# Nanobody mutations at a helical surface of an Ohtaekwangia protein

The surface covered by the nanobody was a helical face of a helicase associated domain-containing protein from Ohtaekwangia sp., where hydrophobic, polar and charged side chains lay together. All structures and binding effects described here were predicted by computation, and none was measured in a laboratory.

Target sequence, possibly a single domain: QLLTKIGLNLSFSFQNVWTEKFQELVTFKKKFGHLQIPTTTTEYRPLHTWAKHQREAYHAGSISKDRYDLLDGIGFNWNPPTGRRKLKK

Starting nanobody: EVQLVESGGGLVQTGDSLRLSCAASGSSGRFASVAWFRQAPGKQRELVARVYLGNITEYADFAKVRFTISRDTAKQTVYLQMSSLRPEDTAVYYCAVWLDGRYYWGQGTQVTVSS

Modelled complex:
Amino acid sequence: QLLTKIGLNLSFSFQNVWTEKFQELVTFKKKFGHLQIPTTTTEYRPLHTWAKHQREAYHAGSISKDRYDLLDGIGFNWNPPTGRRKLKK
Amino acid sequence: EVQLVESGGGLVQTGDSLRLSCAASGSSGRFASVAWFRQAPGKQRELVARVYLGNITEYADFAKVRFTISRDTAKQTVYLQMSSLRPEDTAVYYCAVWLDGRYYWGQGTQVTVSS
């Protein structure tokens, strides 16, 4: 078994990517007071994409109850406005 | 600076209850989460329970029935109430806070459950 020389990751948090992203979302809310993540800022684009994926999972019925409860508990908007204007199609 | 002090560990018997406390100093309102982890000898550190803002909680499967995480915001303290303890719960229990993309850890408190 290769140990410390290969950068052994002993933290449980490094094994739970979902939880790290959720904590990043909570941090965003604490910093800005809302969950409207900008798409034009390179720093927050991965978080915006992650949030979009959670909404997709919710609408597809594939999001776990635990994850739904966490997101809903911080006021996550499951149905944000999707269009800039209403177009046919 | 973030400082975490765990307390409440000790030697107990199978079936006993125990309450762990984690006193956090510094900027408690800035933590994304406060969590309890545990590490038994020869095993990897594992999540026990976590609390987020708004008192939203998350539990490992082994903890969902027997353990309760709670927060006293007035005292800046997070608790882990452990019930129906078993020898496999024997571990060092660590308090941790998530701030700015990383965990900060306490030094741990030993819980030993005799058969």
């Amino acid at each position: 078994q290769l140990l410390t020389k290969i950068g052994l990751n002993l933290s449980f948090s490094f094994q739970n990517v979902w939880t790290e992203k959720f904590q990043e979302l909570v941090t965003f809310k604490k910093k800005f007071g809302h969950l409207q993540i900008p798409t034009t800022t390179t720093e927050y684009r991965p978080l915006h994409t992650w949030a979009k994926h959670q909404r997709e999972a919710y609408h597809a019925g594939s999001i776990s109850k635990d994850r739904y409860d966490l997101l809903d508990g911080i006021g996550f908007n499951w149905n944000p406005p999707t269009g800039r204007r209403k177009l046919k199609k | 600076e973030v400082q975490l002090v765990e307390s409440g560990g000790g030697l107990v018997q199978t079936g006993d209850s125990l309450r762990l406390s984690c006193a956090a100093s510094g900027s408690s309102g800035r933590f994304a989460s406060v969590a309890w982890f545990r590490q038994a000898p020869g095993k990897q550190r594992e999540l026990v329970a976590r609390v987020y803002l708004g008192n939203i909680t998350e539990y490992a499967d082994f903890a969902k029935v027997r353990f309760t995480i709670s927060r006293d915001t007035a005292k800046q303290t997070v608790y882990l109430q452990m019930s129906s303890l078993r020898p496999e719960d024997t571990a060092v229990y660590y308090c941790a806070v998530w701030l700015d993309g990383r965990y900060y850890w306490g030094q741990g408190t030993q819980v030993t459950v005799s058969s």

Residues were numbered sequentially along each chain, without an antibody numbering scheme. A script chose the mutations, all in the binder. Each mutant was built on and compared with the running best, initially the starting nanobody, whose placement on the target was uncertain.

## 1. p.Tyr52His

Histidine replaced CDR2 Tyr52, whose contacts were unknown. The grip on the target was predicted to loosen. The smaller, more polar ring also left the placement uncertain, so no contact could explain the loss.

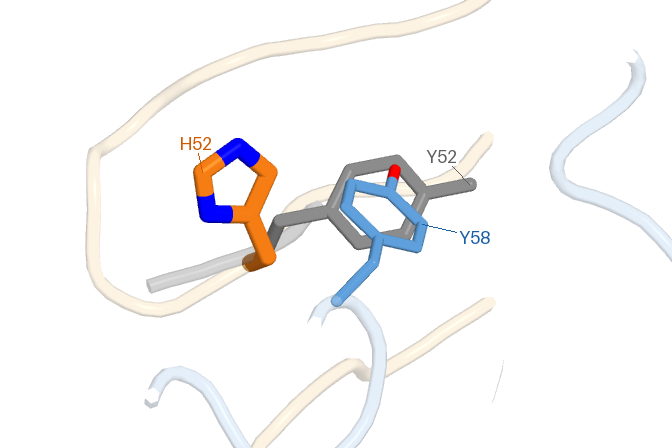
p.Tyr52His near target Tyr58, with the old binder laid onto the new pose, the old side chain gray, the new one orange and target residues blue. The close-ups each come from a single predicted structure, whose polar contacts are dashed; the description keeps to bonds found in a majority of the models.

## 2. p.Tyr103Ser

Serine replaced CDR3 Tyr103, which likewise had no assignable partners. The predicted binding call was a loss. Removing the ring left the binding mode unresolved and the cause unknown, and the starting nanobody remained the running best.

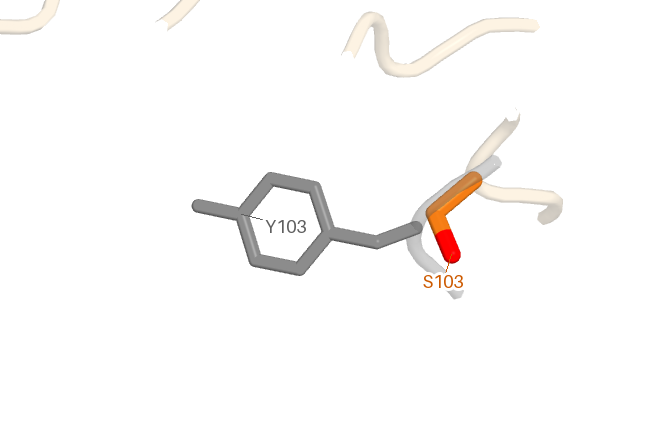
p.Tyr103Ser, with the old binder laid onto the new pose and no target residue close enough to draw.

## 3. p.Leu53Phe, p.Trp98Tyr and p.Tyr103Thr

These mutations altered CDR2 Leu53 and CDR3 Trp98 and Tyr103, none with known contacts. The modelled interface became far more stable, and all three were carried forward.

A defined pose emerged, with binder Phe53 against target Lys30 and binder Tyr98 against target Gln23, while binder Thr103 had no lasting partner. Aromatic rings can cover the methylene groups of lysine and glutamine, which may have helped seat the loops. No single mutation could be credited.

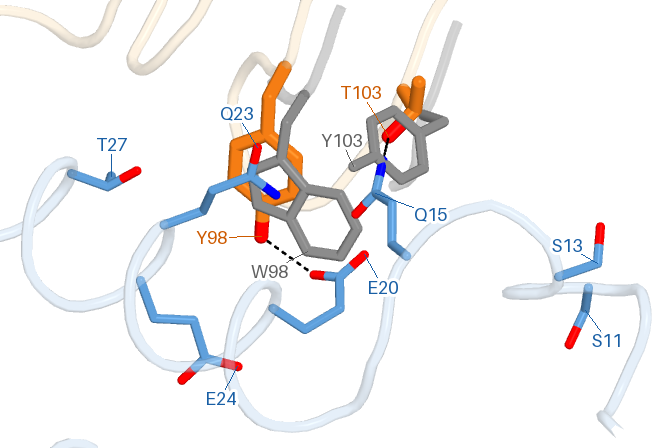
p.Trp98Tyr and p.Tyr103Thr, with target residues including Glu20, Gln23, Glu24 and Thr27.

## 4. p.Arg50Lys

Lysine replaced CDR2 Arg50, which had grazed target Thr19 and Gln23. The prediction classified this mutant as strongly affinity-reducing, and its placement became uncertain. Positive charge alone was evidently insufficient. The broad guanidinium group may have supported neighbouring binder residues, since its faint target contacts hardly explained so large an effect.

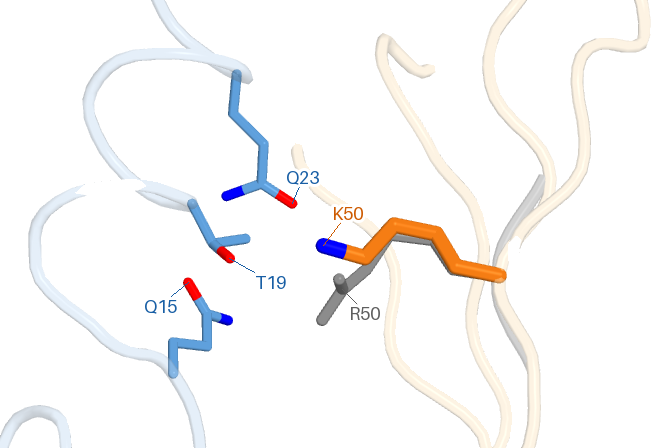
p.Arg50Lys laid onto the earlier pose, with target Gln15, Thr19 and Gln23.

## 5. p.Phe53Asp

Aspartate replaced CDR2 Phe53, which had rested against target Lys30. Predicted binding fell far below the running best, and no reliable pose remained. Although a carboxylate can pair with lysine, this position seemed to need a broad nonpolar surface more than an opposite charge.

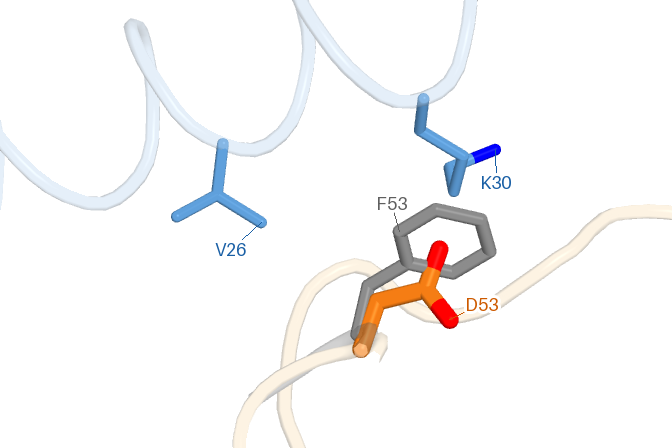
p.Phe53Asp laid onto the earlier pose, with target Val26 and Lys30.

## 6. p.Ser33Asn

Asparagine replaced CDR1 Ser33, a hydrogen-bond partner of target Gln23. The modelled grip loosened greatly, and the binding mode was no longer clear. Asparagine can also form hydrogen bonds, but its longer amide side chain may not have fitted where the compact hydroxyl had.

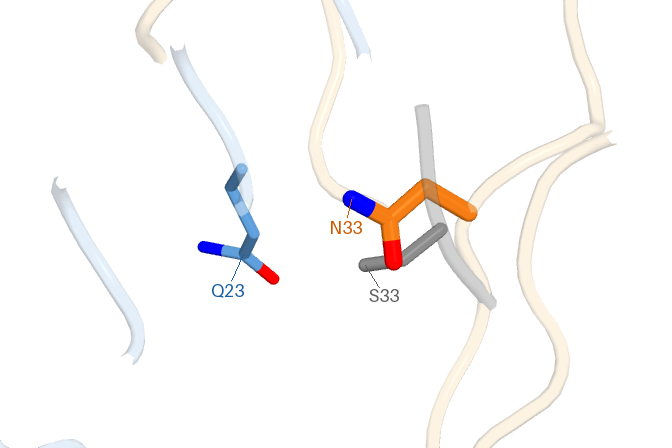
p.Ser33Asn laid onto the earlier pose, with target Gln23.

## 7. p.Tyr98Gln

Glutamine replaced CDR3 Tyr98, which had lain against target Gln23. The computed binding call was a large loss, with no dependable placement. A flexible amide was probably a poor substitute for the broad, rigid face of the tyrosine ring.

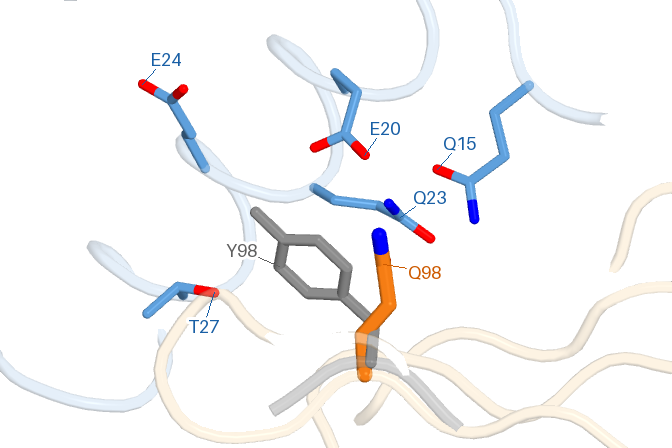
p.Tyr98Gln laid onto the earlier pose, with target residues including Glu20, Gln23 and Thr27.

## 8. p.Arg30Tyr, p.Ala32Ser and p.Phe53Asp

In CDR1, Arg30 had hydrogen-bonded through its backbone to target Lys30, and Ala32 had met target Val26. CDR2 Phe53 had also contacted that lysine. After mutation, the predicted interface was far less stable and its geometry unresolved. Because p.Phe53Asp had been damaging alone, the CDR1 mutations could not be judged.

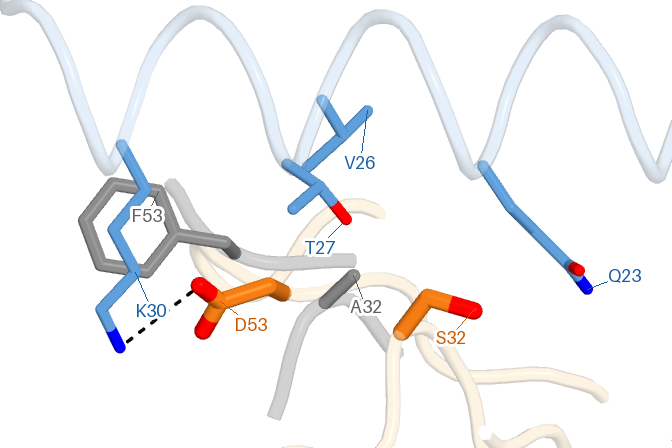
p.Ala32Ser and p.Phe53Asp, with target Gln23, Val26, Thr27 and Lys30.

## 9. p.Tyr52Phe

Phenylalanine replaced CDR2 Tyr52, which had nestled against target Phe22 and Leu70. This mutant was predicted to be strongly affinity-reducing and could not be placed reliably. Only the hydroxyl had been removed, suggesting that it mattered, although the known contacts did not reveal why.

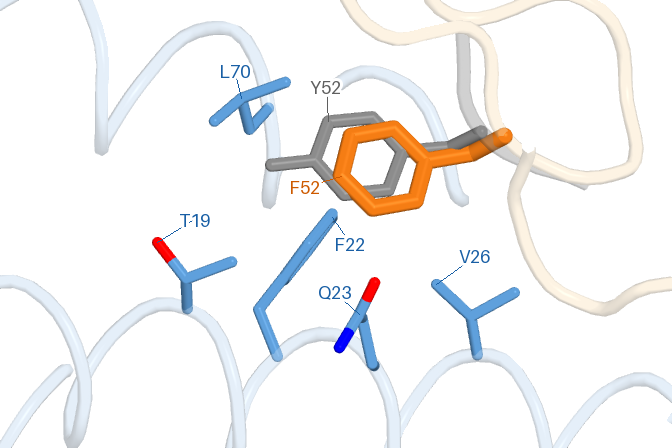
p.Tyr52Phe, with target residues including Phe22, Val26 and Leu70.

## 10. p.Tyr52Ser

Serine replaced the same binder tyrosine beside target Phe22 and Leu70. Expected binding dropped steeply relative to the running best, and the pose was again uncertain. Serine offered a hydroxyl without the ring or its reach. Together with the histidine and phenylalanine mutants, this suggested a need for the whole tyrosine side chain.

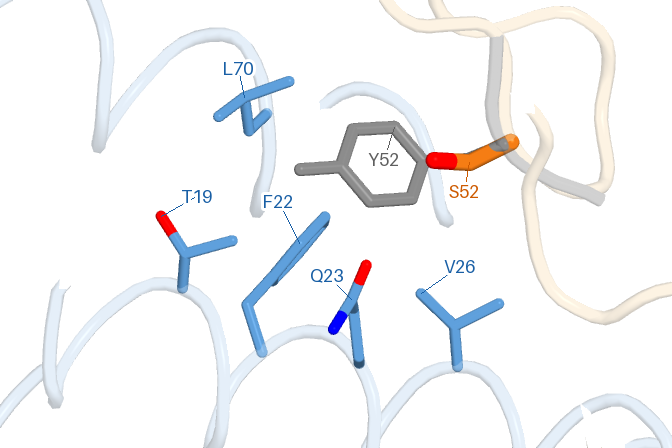
p.Tyr52Ser laid onto the earlier pose, with target residues including Phe22, Val26 and Leu70.

## 11. p.Arg30Asp, p.Arg50Thr and p.Tyr98His

Binder Arg30 had made a backbone hydrogen bond to target Lys30, binder Arg50 had brushed target Thr19 and Gln23, and binder Tyr98 had leaned on that glutamine. The mutant's predicted grip was much looser, leaving no trustworthy pose. Binder positions 50 and 98 had each proved sensitive, but the loss could not be apportioned.

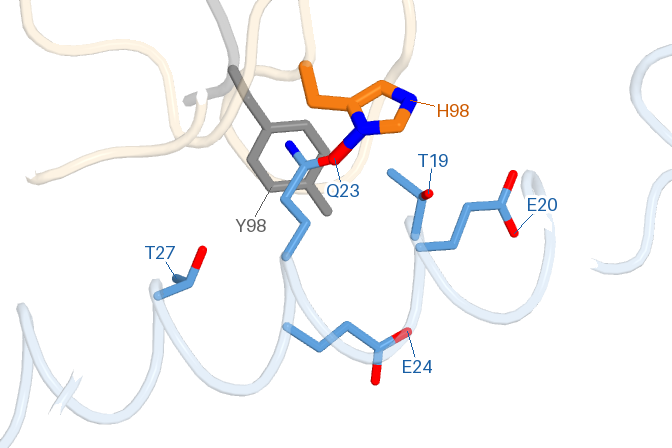
p.Tyr98His, with target residues including Glu20, Gln23 and Thr27.

## 12. p.Leu99Glu

Glutamate replaced CDR3 Leu99, which had made no persistent contact with the target. The predicted binding call was a gain, and the mutation was carried forward.

Binder Glu99 formed a salt bridge with target Lys30. It probably helped by pairing with the lysine's charged tip from a previously idle position, without sacrificing the ring of binder Phe53.

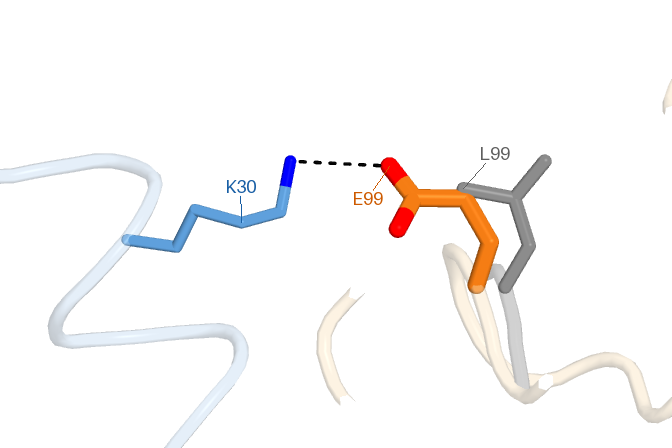
p.Leu99Glu, with target Lys30.

## 13. p.Arg30Gln, p.Phe31Asp and p.Phe53His

All three original binder residues had met target Lys30: Arg30 by a backbone hydrogen bond, Phe31 glancingly and Phe53 by packing. The computed interface became much less stable, with no clear binding mode. Making two phenylalanines polar may have stripped nonpolar cover from the lysine or disturbed the loops, but the effects were not separable.

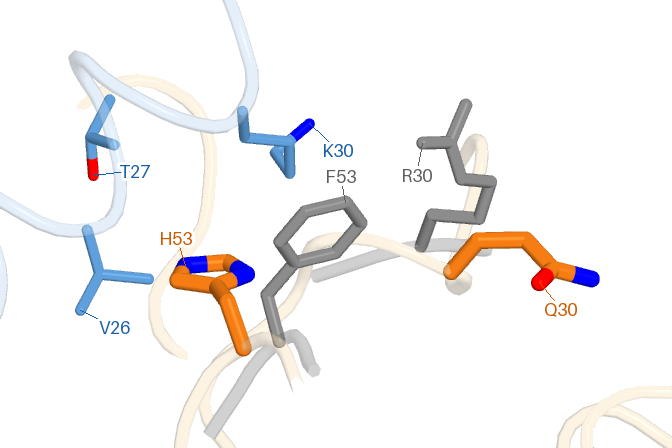
p.Phe53His and p.Arg30Gln laid onto the earlier pose, with target Val26, Thr27 and Lys30.

## 14. p.Ser33Thr, p.Phe53Asp and p.Tyr98Ser

Binder Ser33 had hydrogen-bonded to target Gln23, while binder Phe53 and Tyr98 had covered target Lys30 and Gln23, respectively. The combination was classed as sharply reducing predicted affinity, and its placement was unsettled. Losing both rings was a plausible cause, leaving the effect of threonine unknown.

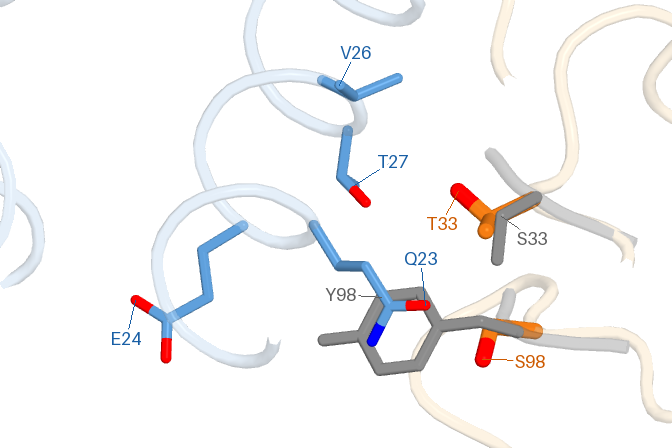
p.Tyr98Ser and p.Ser33Thr laid onto the earlier pose, with target Gln23, Glu24, Val26 and Thr27.

## 15. p.Phe31Trp, p.Glu58Arg and p.Glu99Asp

CDR1 Phe31 had skimmed target Lys30, CDR2 Glu58 had lain against target Leu70, and CDR3 Glu99 had formed a salt bridge with the lysine. Modelled binding was far below the running best.

Binder Trp31 still only skimmed target Lys30. Binder Arg58 contacted target Leu70 and Asp66, forming a salt bridge with the latter. However, binder Asp99 had no stable partner, and binder Arg45 lost its contact with target Phe14. The new salt bridge apparently failed to offset changes elsewhere.

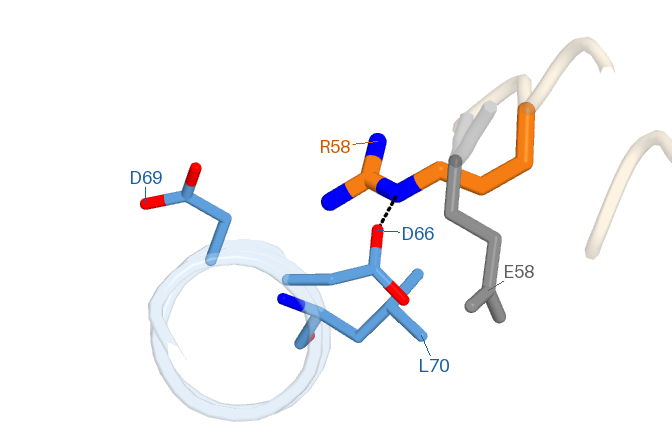
p.Glu58Arg, with target Asp66, Asp69 and Leu70.

## 16. p.Glu99Asp

Aspartate alone replaced binder Glu99, the salt-bridge partner of target Lys30. The predicted grip was about unchanged, and the running best kept glutamate.

Binder Asp99 preserved the bridge, perhaps because the flexible lysine accommodated a shorter acid. The loss in mutant 15 therefore seemed to involve p.Phe31Trp or p.Glu58Arg, possibly in combination with the aspartate.

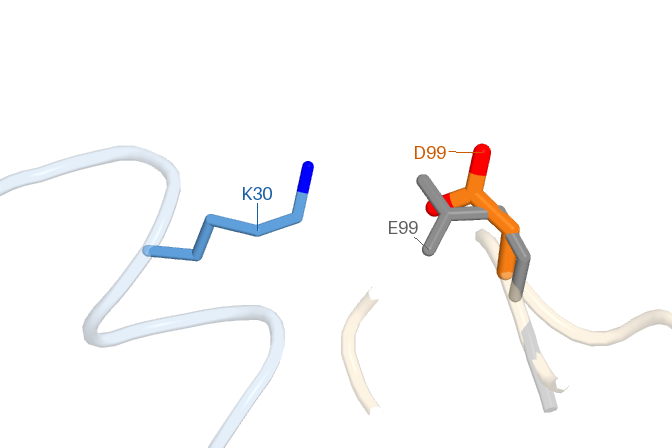
p.Glu99Asp, with target Lys30.

## 17. p.Ala32Val

Valine replaced CDR1 Ala32, which in the running best had only lightly contacted target Gln23, Val26, Thr27 and Lys30. The computed binding call was a gain, and the mutation was retained.

Binder Val32 sat snugly against target Gln23, Val26 and Thr27. Its added methyl groups probably filled space between adjacent helical turns that alanine had left open.

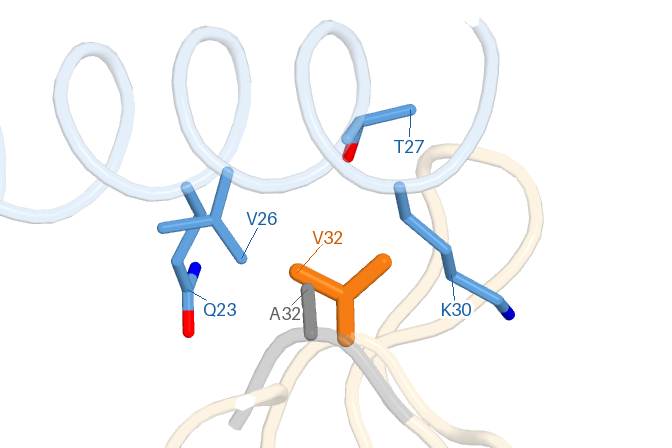
p.Ala32Val, with target Gln23, Val26, Thr27 and Lys30.

## 18. p.Ser33Gly

Glycine replaced binder Ser33, which had hydrogen-bonded to target Gln23. The predicted interface was far less stable. Binder Gly33 made no sustained target contact, and the nanobody adopted a different pose. Since asparagine had also fared poorly, a small, precisely placed hydroxyl probably helped to orient CDR1.

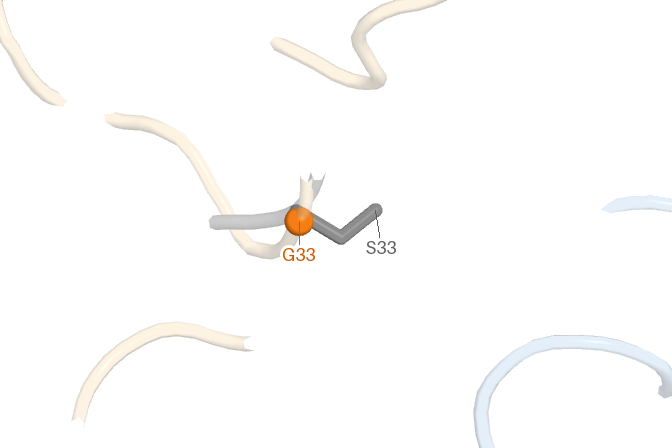
p.Ser33Gly, with the old binder laid onto the new pose and no target residue close enough to draw.

## Final design and target preferences

The best design overall was mutant 17, carrying p.Ala32Val, p.Leu53Phe, p.Trp98Tyr, p.Leu99Glu and p.Tyr103Thr. Its predicted binding far exceeded that of the starting nanobody, and its interface was modelled with confidence.

Final nanobody: EVQLVESGGGLVQTGDSLRLSCAASGSSGRFVSVAWFRQAPGKQRELVARVYFGNITEYADFAKVRFTISRDTAKQTVYLQMSSLRPEDTAVYYCAVYEDGRTYWGQGTQVTVSS

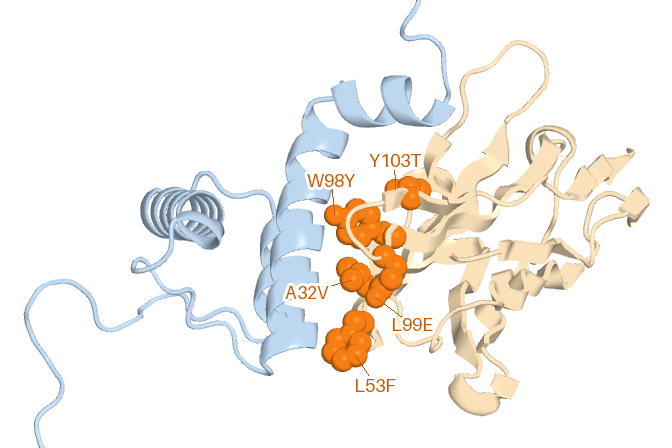
The final complex, with the target pale blue, the binder pale orange and side chains differing from the start as orange spheres.

The predictions favored close complementarity along the target helix bearing Gln23, Val26, Thr27 and Lys30. Target Gln23 was best served by serine at binder position 33 and a tyrosine ring at 98, with valine at 32 filling the adjoining space. Target Lys30 was matched by phenylalanine at binder position 53, either acidic residue at 99 and the backbone at 30.

Target Phe22 and Leu70 favored tyrosine at binder position 52, and arginine was preferred at binder position 50 despite little direct contact. Further contacts, not tested individually, joined binder Ile56 to target Leu70 and Gly73, binder Glu58 to target Leu70, and binder framework residues Lys64 and Trp105 to target Asp66 (a salt bridge) and Leu10, respectively.

The predictions disfavored trading the binder rings at 52, 53 and 98 for smaller polar groups, removing or enlarging the side chain of binder Ser33, and even the conservative p.Arg50Lys and p.Tyr52Phe. They favored adding charge or modest bulk at underused positions while leaving the established contacts intact.